# Fitting a nanobody to the strands and loops of a LytTR regulator

A protein surface built from strands poses a mixed chemical problem. Exposed backbone groups need hydrogen-bond partners, aromatic rings favor nonpolar cover, and acidic side chains in the adjoining loops are costly to take out of water. The site studied here, on a LytTR family transcriptional regulator from Emticicia, had all three features.

The target sequence, possibly a single domain of the protein: MKLIANIPLEQILFLQADINYTQIFLSCGRTLLSGFTLKKYEDFFEQENFLRVHRSYLINRNHIHHYDSSSSNIYLSDGTVIGVSRRRRDMIQSMVA

The starting nanobody: QVQLVESGGGLVQAGGSLRLSCAASGNISSYSSLGWYRQTPGSQRELVATIWPLLRSGAGNTNYVDSVKGRFTISGDNAKNTVYLQMSSLKPEDTAVYYCNLRERDDDDGRIYPYWGQGTQVTVSS

This is the structural model for those sequences.
């Protein structure tokens, strides 16, 4: 993962799938485009504090501002709003509540 | 397709106040958020404050970087698609180019689309 090799993990807010690519959203507001799939990043971050909350989203748990269970939306520290897939709602509720 | 226009920057003495405005044109989804970032030469851009547009979700959520808490207030006017950053008790360390950012979550595909303004200079003299 050369693209992110020199990026501190705390600077990664979340990753968003874009067909066969992955957009990486950084805390400075910039985005990077990676040729690896979101699943490859999920596997790469297996031992880190990242959560797969949707088929299209892998988020850094350290950047969760709060979770709204009534809407199933995660609110990140930069104001980004990410929907949790139906299949993952129970797991996410137990992990972020 | 979405355009952001910042205004309100300028030169002010330490201890003074400025109000930045960010007006968004175009359609904004229910789960979009607006925020302010700032950048000094030689540094990375940093988040200053963010707010969700206030729709039906109740009071908007806000977040501030620690260095501006108690001095800066972010607010919105949904009728004008405009977000404000009221800056008070300004310090020379607040000197930067301030950028407006929109994180739009598309209602159809659920994807996040970032949009940026061109920036407005804030200069705080000692």
């Amino acid at each position: 993962m050369k693209l992110i090799a020199n990026i501190p993990l705390e600077q990664i807010l979340f990753l968003q799938a874009d067909i066969n690519y992955t957009q990486i959203f950084l805390s400075c507001g910039r985005t990077l485009l990676s040729g690896f799939t979101l699943k490859k990043y999920e596997d790469f971050f297996e031992q880190e504090n990242f959560l797969r909350v949707h088929r299209s989203y892998l988020i850094n748990r350290n950047h969760i501002h709060h979770y709204d269970s009534s809407s199933s939306n995660i609110y990140l520290s930069d104001g980004t709003v990410i929907g949790v897939s139906r299949r993952r709602r129970d797991m996410i509720q137990s992990m972020v509540a | 397709q979405v355009q952001l226009v910042e205004s309100g920057g300028g030169l002010v003495q330490a201890g003074g106040s400025l109000r930045l405005s960010c007006a968004a044109s175009g359609n904004i989804s229910s789960y979009s958020s607006l925020g302010w970032y700032r950048q000094t030469p030689g540094s990375q851009r940093e988040l200053v404050a963010t707010i969700w547009p206030l729709l039906r979700s109740g009071a908007g959520n806000t977040n501030y970087v620690d260095s501006v808490k108690g001095r800066f207030t972010i607010s919105g006017d949904n009728a004008k698609n405009t977000v404000y950053l009221q800056m008070s008790s300004l310090k020379p360390e607040d000197t930067a180019v301030y950028y407006c950012n929109l994180r739009e979550r598309d209602d159809d595909d659920g994807r996040i689309y970032p949009y940026w303004g061109q920036g407005t200079q804030v200069t705080v003299s000692s």

Every structure and binding effect described here was predicted by computation, not measured. A script chose the changes, and each candidate was built on and compared with the current lead, the best design up to that point. Numbering runs sequentially along each chain and follows no antibody scheme.

## CDR3 and CDR1 against the strands

For the first candidate, Ser32Asp with Arg103Lys, the predicted verdict on binding was strongly unfavorable. Arg103, in the binder's CDR3 loop, had rested on target Phe25 and formed a salt bridge with target Asp78, while Ser32 in CDR1 had no steady partner. The variant could not be placed reliably, and neither change could be blamed alone.

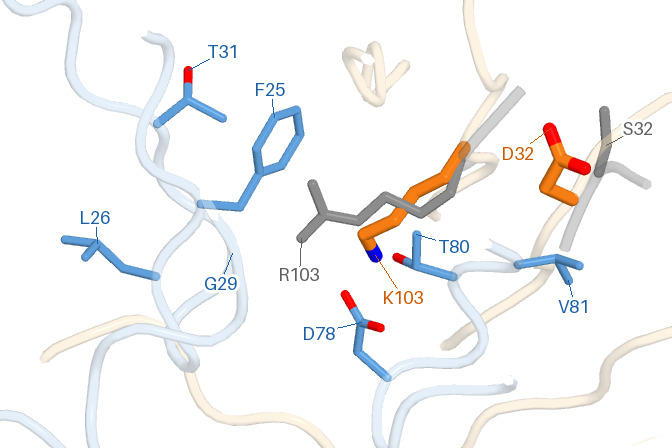
Ser32Asp and Arg103Lys overlaid on the earlier pose near target Phe25 and Asp78, with old side chains gray, new ones orange and target residues blue. Dashes in these pictures mark polar contacts in a single prediction; the discussion ignores those that don't recur across predictions.

In silico, Ile112Leu with Pro114Asn lowered affinity sharply. In CDR3, Ile112 had nestled among target Phe14, Gln16, Phe25, Tyr57 and Thr80, and Pro114 had also touched that Phe25. No dependable complex emerged. This largely aromatic patch may have been poorly served by leucine's different branching, asparagine's polar amide, or both.

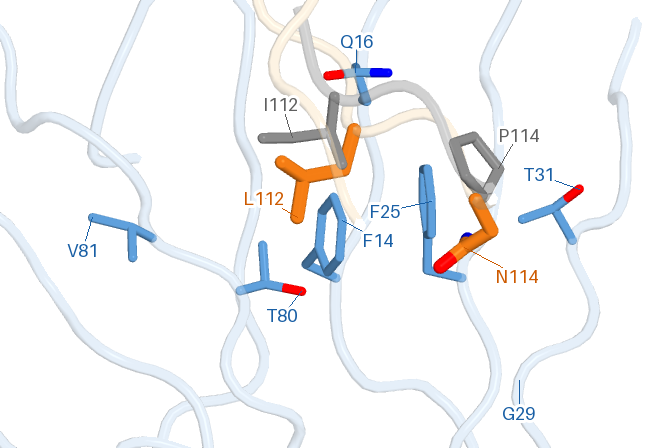
Ile112Leu and Pro114Asn overlaid on the earlier pose beside target Phe14, Gln16 and Phe25.

Predicted binding under Arg103Lys with Arg105Ile was severely impaired. Arg105 in CDR3 had hydrogen-bonded to target Asn73 and the backbone of target Val81, which an isoleucine side chain cannot do. That loss was a plausible cause, although the change came paired and the new pose was uncertain.

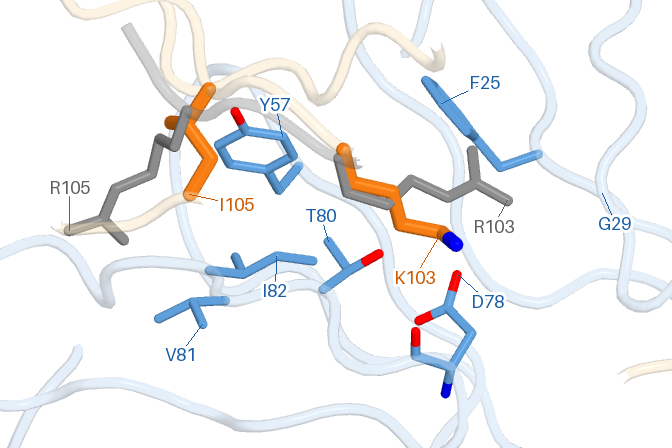
Arg103Lys and Arg105Ile superimposed on the earlier pose near target Asp78, Thr80 and Val81.

With Tyr31Ile and Arg111Thr, affinity was expected to fall steeply. Tyr31 in CDR1 had lain against target Asn73 and Val81. Arg111 in CDR3 had made a salt bridge to target Asp18 and a hydrogen bond to the backbone of target Ala17. Threonine offers neither arginine's charge nor its reach, which may partly explain why the variant found no convincing placement.

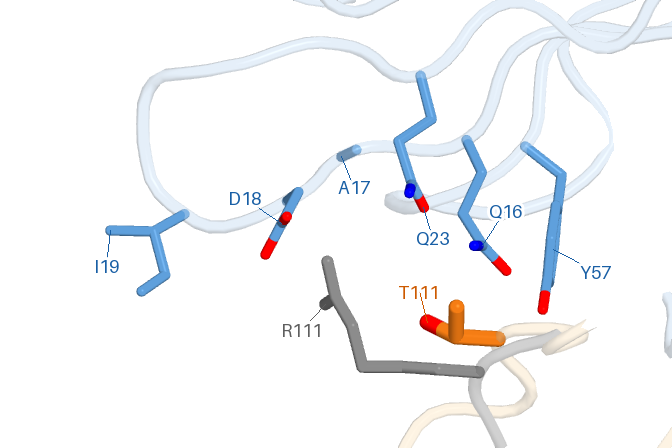
Arg111Thr overlaid on the earlier pose near target Ala17, Asp18 and Gln23.

Arg105Ser with Pro114Lys was computed to be highly unfavorable for binding. Serine is probably too short to reproduce arginine's bonds to target Asn73 and Val81, and lysine brought a charge to a position that had faced target Phe25. The geometry was unresolved, and the starting design remained the current lead.

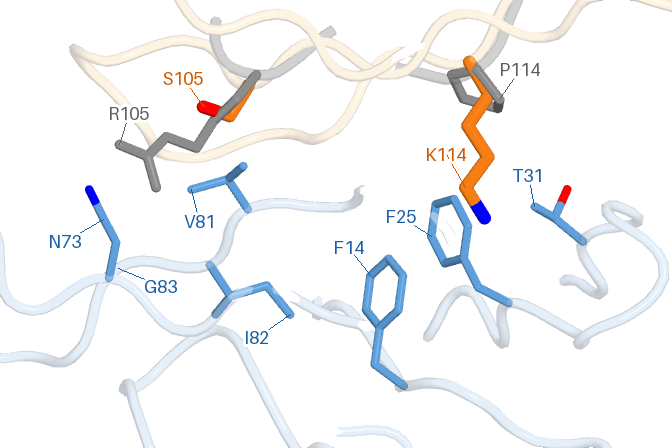
Arg105Ser and Pro114Lys superimposed on the earlier pose beside target Phe25, Asn73 and Val81.

## CDR2, CDR3 and the surface around target Asp78

The Gly58Asn and Asp109Thr variant, modelled with the target, appeared to be a much stronger binder. Neither position 58 in CDR2 nor 109 in CDR3 touched the target steadily, before or after. Elsewhere, binder Leu55 met target Tyr75, binder Arg103 hydrogen-bonded to target Thr80 and binder Arg111 reached target Gln16, while binder Ile112 lost target Tyr57.

Replacing a flexible glycine or removing a negative charge may have altered how the loops sat, but the contacts did not clearly explain so large a gain. Both changes were carried forward in the current lead.

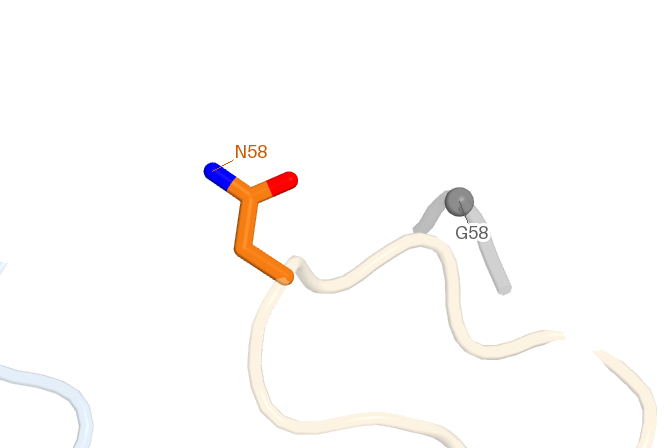
Gly58Asn with the old binder laid onto the new pose and no target residue near enough to draw.

For Trp52Asp, the computed verdict on binding was strongly unfavorable. This CDR2 tryptophan had covered target Tyr75, Gly79 and Val81 and hydrogen-bonded to the glycine's backbone. With aspartate there was no trustworthy pose. A small acid presumably could not replace the broad indole ring, and its charge may have been unwelcome near target Asp78.

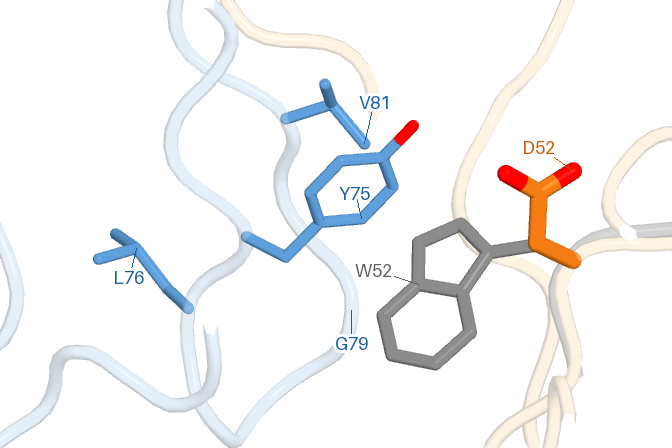
Trp52Asp overlaid on the earlier pose against target Tyr75, Gly79 and Val81.

In the calculations, Leu55His with Arg105Asn greatly reduced affinity. His55 in CDR2 gave up leucine's contact with target Tyr75. Binder Asn105 still bonded to the backbone of target Val81, but no longer lay against that residue or bonded to target Asn73. Neighboring contacts also rearranged, and the thinner coverage at either changed position could have contributed.

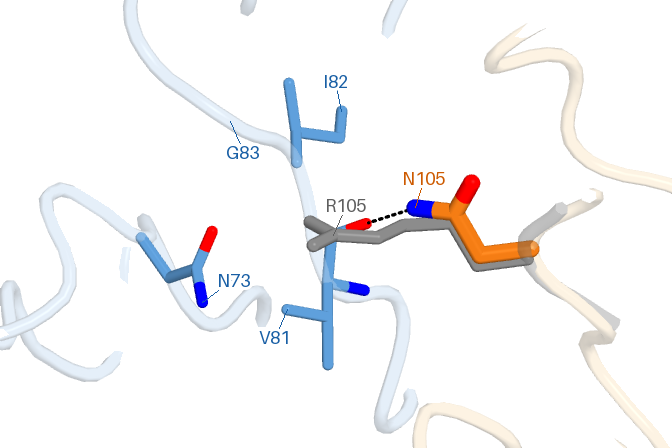
Arg105Asn beside target Asn73, Val81, Ile82 and Gly83.

Modelled binding under Thr50Val with Trp52Tyr, both in CDR2, was badly impaired. Thr50 had sat against target Asp78 and Gly79, whereas valine only grazed that stretch. Tyrosine kept target Tyr75 and Gly79 and added His65, but lost Val81, and its hydrogen bond went to the backbone of target Leu76 instead of Gly79. Keeping an aromatic ring was apparently not enough in this pairing.

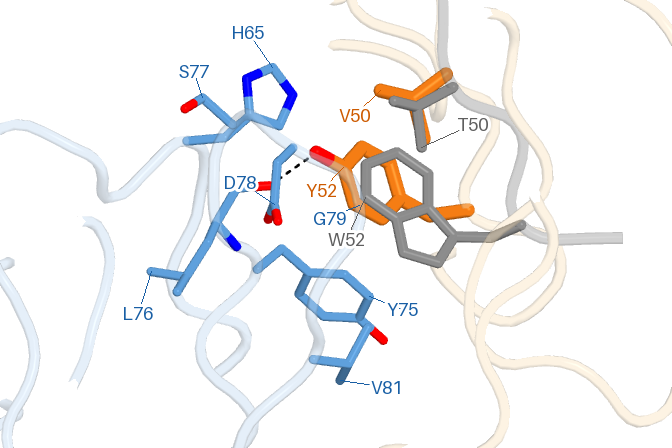
Thr50Val and Trp52Tyr near target His65, Tyr75, Leu76, Asp78 and Gly79.

With Arg103Gly, affinity was predicted to drop sharply. The binder's arginine had spanned target Phe25, Asp78 and Thr80, and without it the complex was poorly defined. Glycine removed both the positive charge and the long side chain, and may also have loosened CDR3.

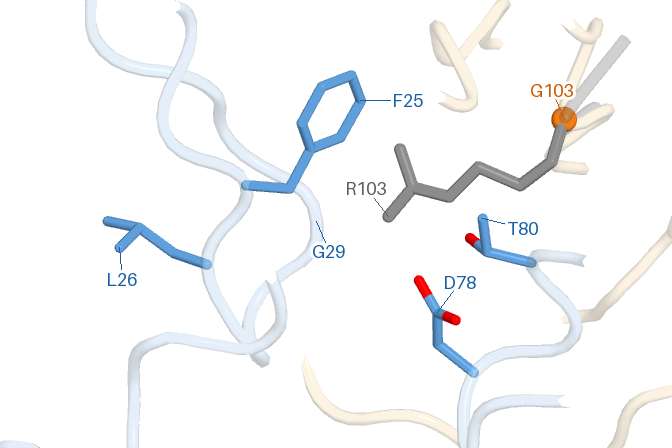
Arg103Gly superimposed on the earlier pose near target Phe25, Asp78 and Thr80.

Trp52Ile with Arg103Phe was very unfavorable for predicted binding. Isoleucine lacks the ring that had covered target Tyr75 and Gly79, and phenylalanine cannot form a salt bridge with target Asp78. No credible arrangement resulted, suggesting that hydrophobic bulk could not stand in for both original residues.

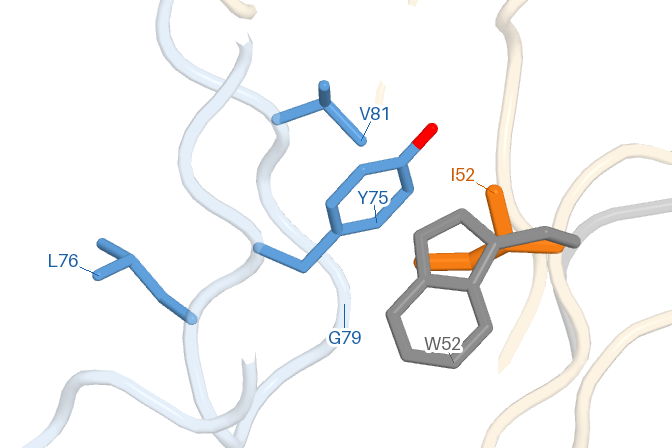
Trp52Ile overlaid on the earlier pose beside target Tyr75, Gly79 and Val81.

## The aromatic patches and their acidic neighbors

The modelled Leu55Phe and Pro114Leu variant looked like a stronger binder. Binder Phe55 kept the contact with target Tyr75, and binder Leu114 the one with target Phe25, so larger nonpolar groups may have covered these rings better. Framework Asn63 also gained a hydrogen bond to target His65, and binder Arg103 traded its bond to target Thr80 for one to the backbone of target Asp78. Both changes joined the current lead, with their separate contributions unknown.

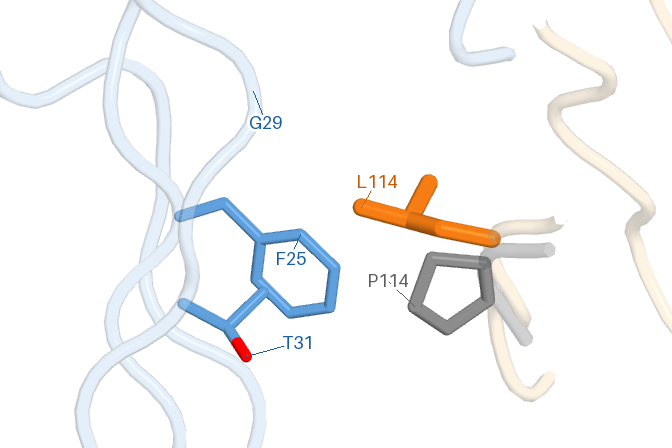
Pro114Leu beside target Phe25, Gly29 and Thr31.

For Ala59Leu with Ile112Tyr, the predicted verdict was heavily against binding. Ala59 in CDR2 had touched target His66, while binder Ile112 had fitted against target Phe14, Phe25 and Thr80. Both replacements were larger, so crowding was possible, but the model was too uncertain to show it.

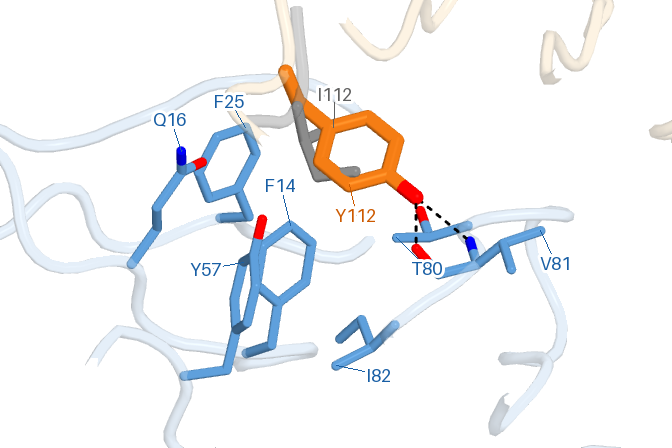
Ile112Tyr among target Phe14, Gln16, Phe25, Tyr57 and Thr80.

In silico, Arg103Lys on its own raised affinity. Lysine kept the hydrogen bond to the backbone of target Asp78, stayed against Asp78 and Thr80, and added contact with target Gly79, although the salt bridge disappeared. Its slimmer charged tip may have fitted this turn better.

The change was adopted into the current lead. Its two earlier appearances had involved other partner changes and the starting design, and either difference could account for those poor results.

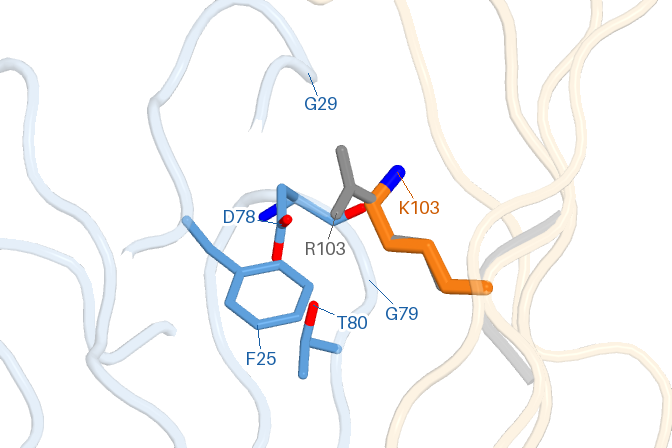
Arg103Lys against target Asp78, Gly79 and Thr80.

With Arg111Gln, expected affinity decreased steeply. In the current lead, Arg111 formed a salt bridge with target Asp18 and a hydrogen bond with target Gln23. Glutamine can hydrogen-bond but is shorter and neutral, and the variant had no reliable placement. As with threonine earlier, the missing charge or reach was a likely reason.

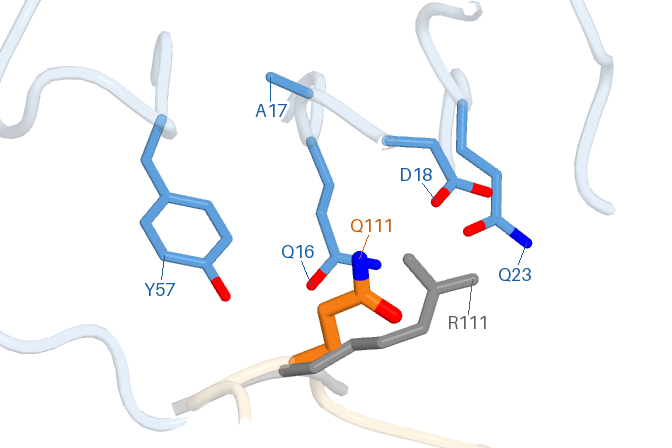
Arg111Gln overlaid on the earlier pose near target Asp18 and Gln23.

## The strands around target Val81

Tyr31Met with Ser57Leu was predicted to be highly unfavorable for binding. Methionine only brushed target Asn73 and Val81, where the tyrosine ring had rested, and Leu57 in CDR2 lost serine's faint contact with target His66. The nanobody shifted, parting its Phe55 from target Tyr75. The flat ring at position 31 may have been a support, though that change was never tested alone.

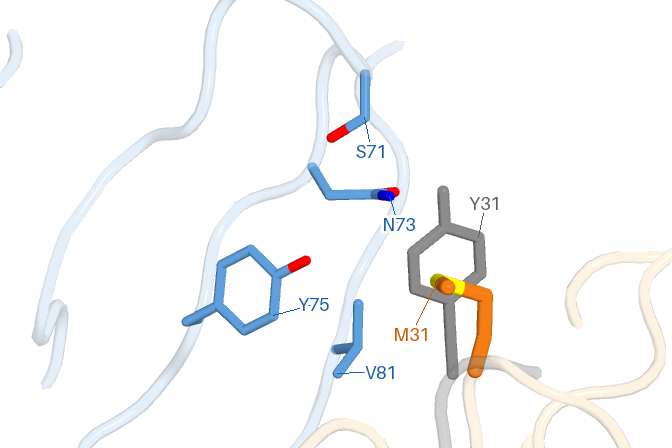
Tyr31Met near target Ser71, Asn73, Tyr75 and Val81.

Computed binding under Arg105Val with Gly110Tyr was severely weakened. Binder Arg105 had held target Asn73 and Val81, and the backbone of Gly110 in CDR3 had bonded to target Tyr57. The nanobody took a different pose, with Val105 against target Met1, Phe36 and Phe44, and Tyr110 against target Gly35 and Phe36. These nonpolar contacts apparently did not make up for the original arrangement.

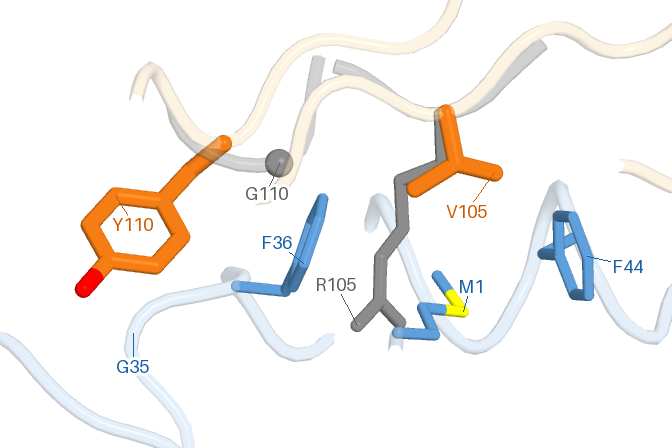
Arg105Val and Gly110Tyr near target Met1, Gly35, Phe36 and Phe44, with the old binder laid onto the new pose.

The Phe55Tyr and Ile112Phe variant, modelled in the complex, seemed to bind about as well as the current lead. Tyr55 kept target Tyr75 and added hydrogen bonds to target His66 and Asp68. Phe112 spread further, reaching target Tyr57, Val81 and Ile82, but lost the backbone hydrogen bond to target Gln16. Gains and losses may have cancelled, and neither change was kept.

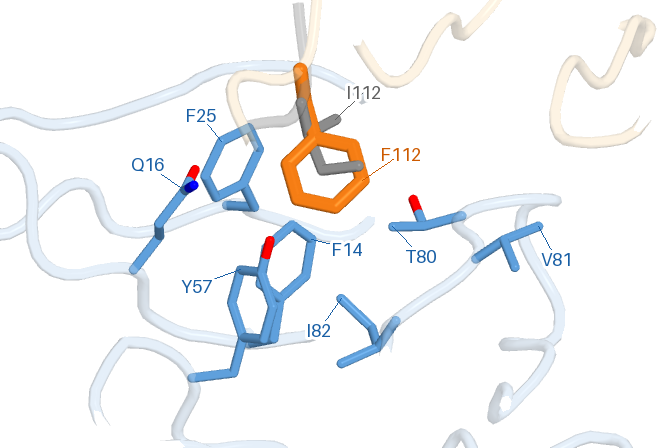
Ile112Phe among target Phe14, Gln16, Phe25, Tyr57 and Ile82.

For Arg105Asn alone, the computed verdict on binding was strongly unfavorable. The binder's arginine had bonded to target Asn73 and the Val81 backbone while lying along that valine, and with asparagine no pose was convincing. Every replacement tried here was shorter and uncharged, suggesting that arginine's reach and charged tip mattered.

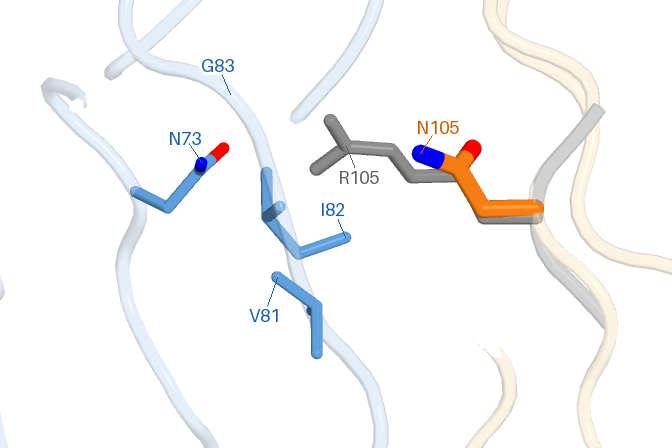
Arg105Asn superimposed on the earlier pose beside target Asn73 and Val81.

## The whole interface

The best design overall carried Leu55Phe, Gly58Asn, Arg103Lys, Asp109Thr and Pro114Leu. It was predicted to bind far better than the starting nanobody, with a confidently modelled interface.

Its sequence: QVQLVESGGGLVQAGGSLRLSCAASGNISSYSSLGWYRQTPGSQRELVATIWPLFRSNAGNTNYVDSVKGRFTISGDNAKNTVYLQMSSLKPEDTAVYYCNLKERDDDTGRIYLYWGQGTQVTVSS

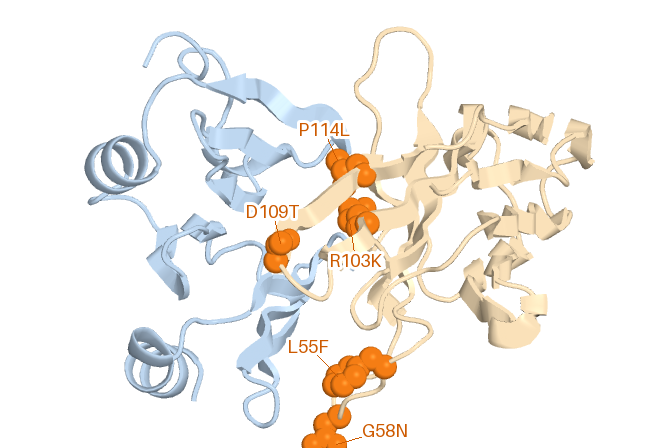
The final complex, with the target pale blue, the binder pale orange and side chains that differ from the start as orange spheres.

The predictions favored long, positively charged side chains in CDR3: Lys103 at target Asp78, Arg105 across target Asn73 and Val81, and Arg111 at target Asp18. In CDR2 they favored Trp52 over target Tyr75, Gly79 and Val81. Single changes supported each of these choices.

Paired changes gave more tentative support to aromatic rings at binder positions 31 and 55, threonine at 50, and nonpolar side chains at 112 and 114 facing target Phe25. The Asn58 and Thr109 pair was also favored despite having no steady target contact.

The models argued against putting short, neutral residues at the basic CDR3 positions or giving up the tryptophan. They also did not reward added contacts automatically, and preferred designs that kept the original pose while refining the side chains within and around it.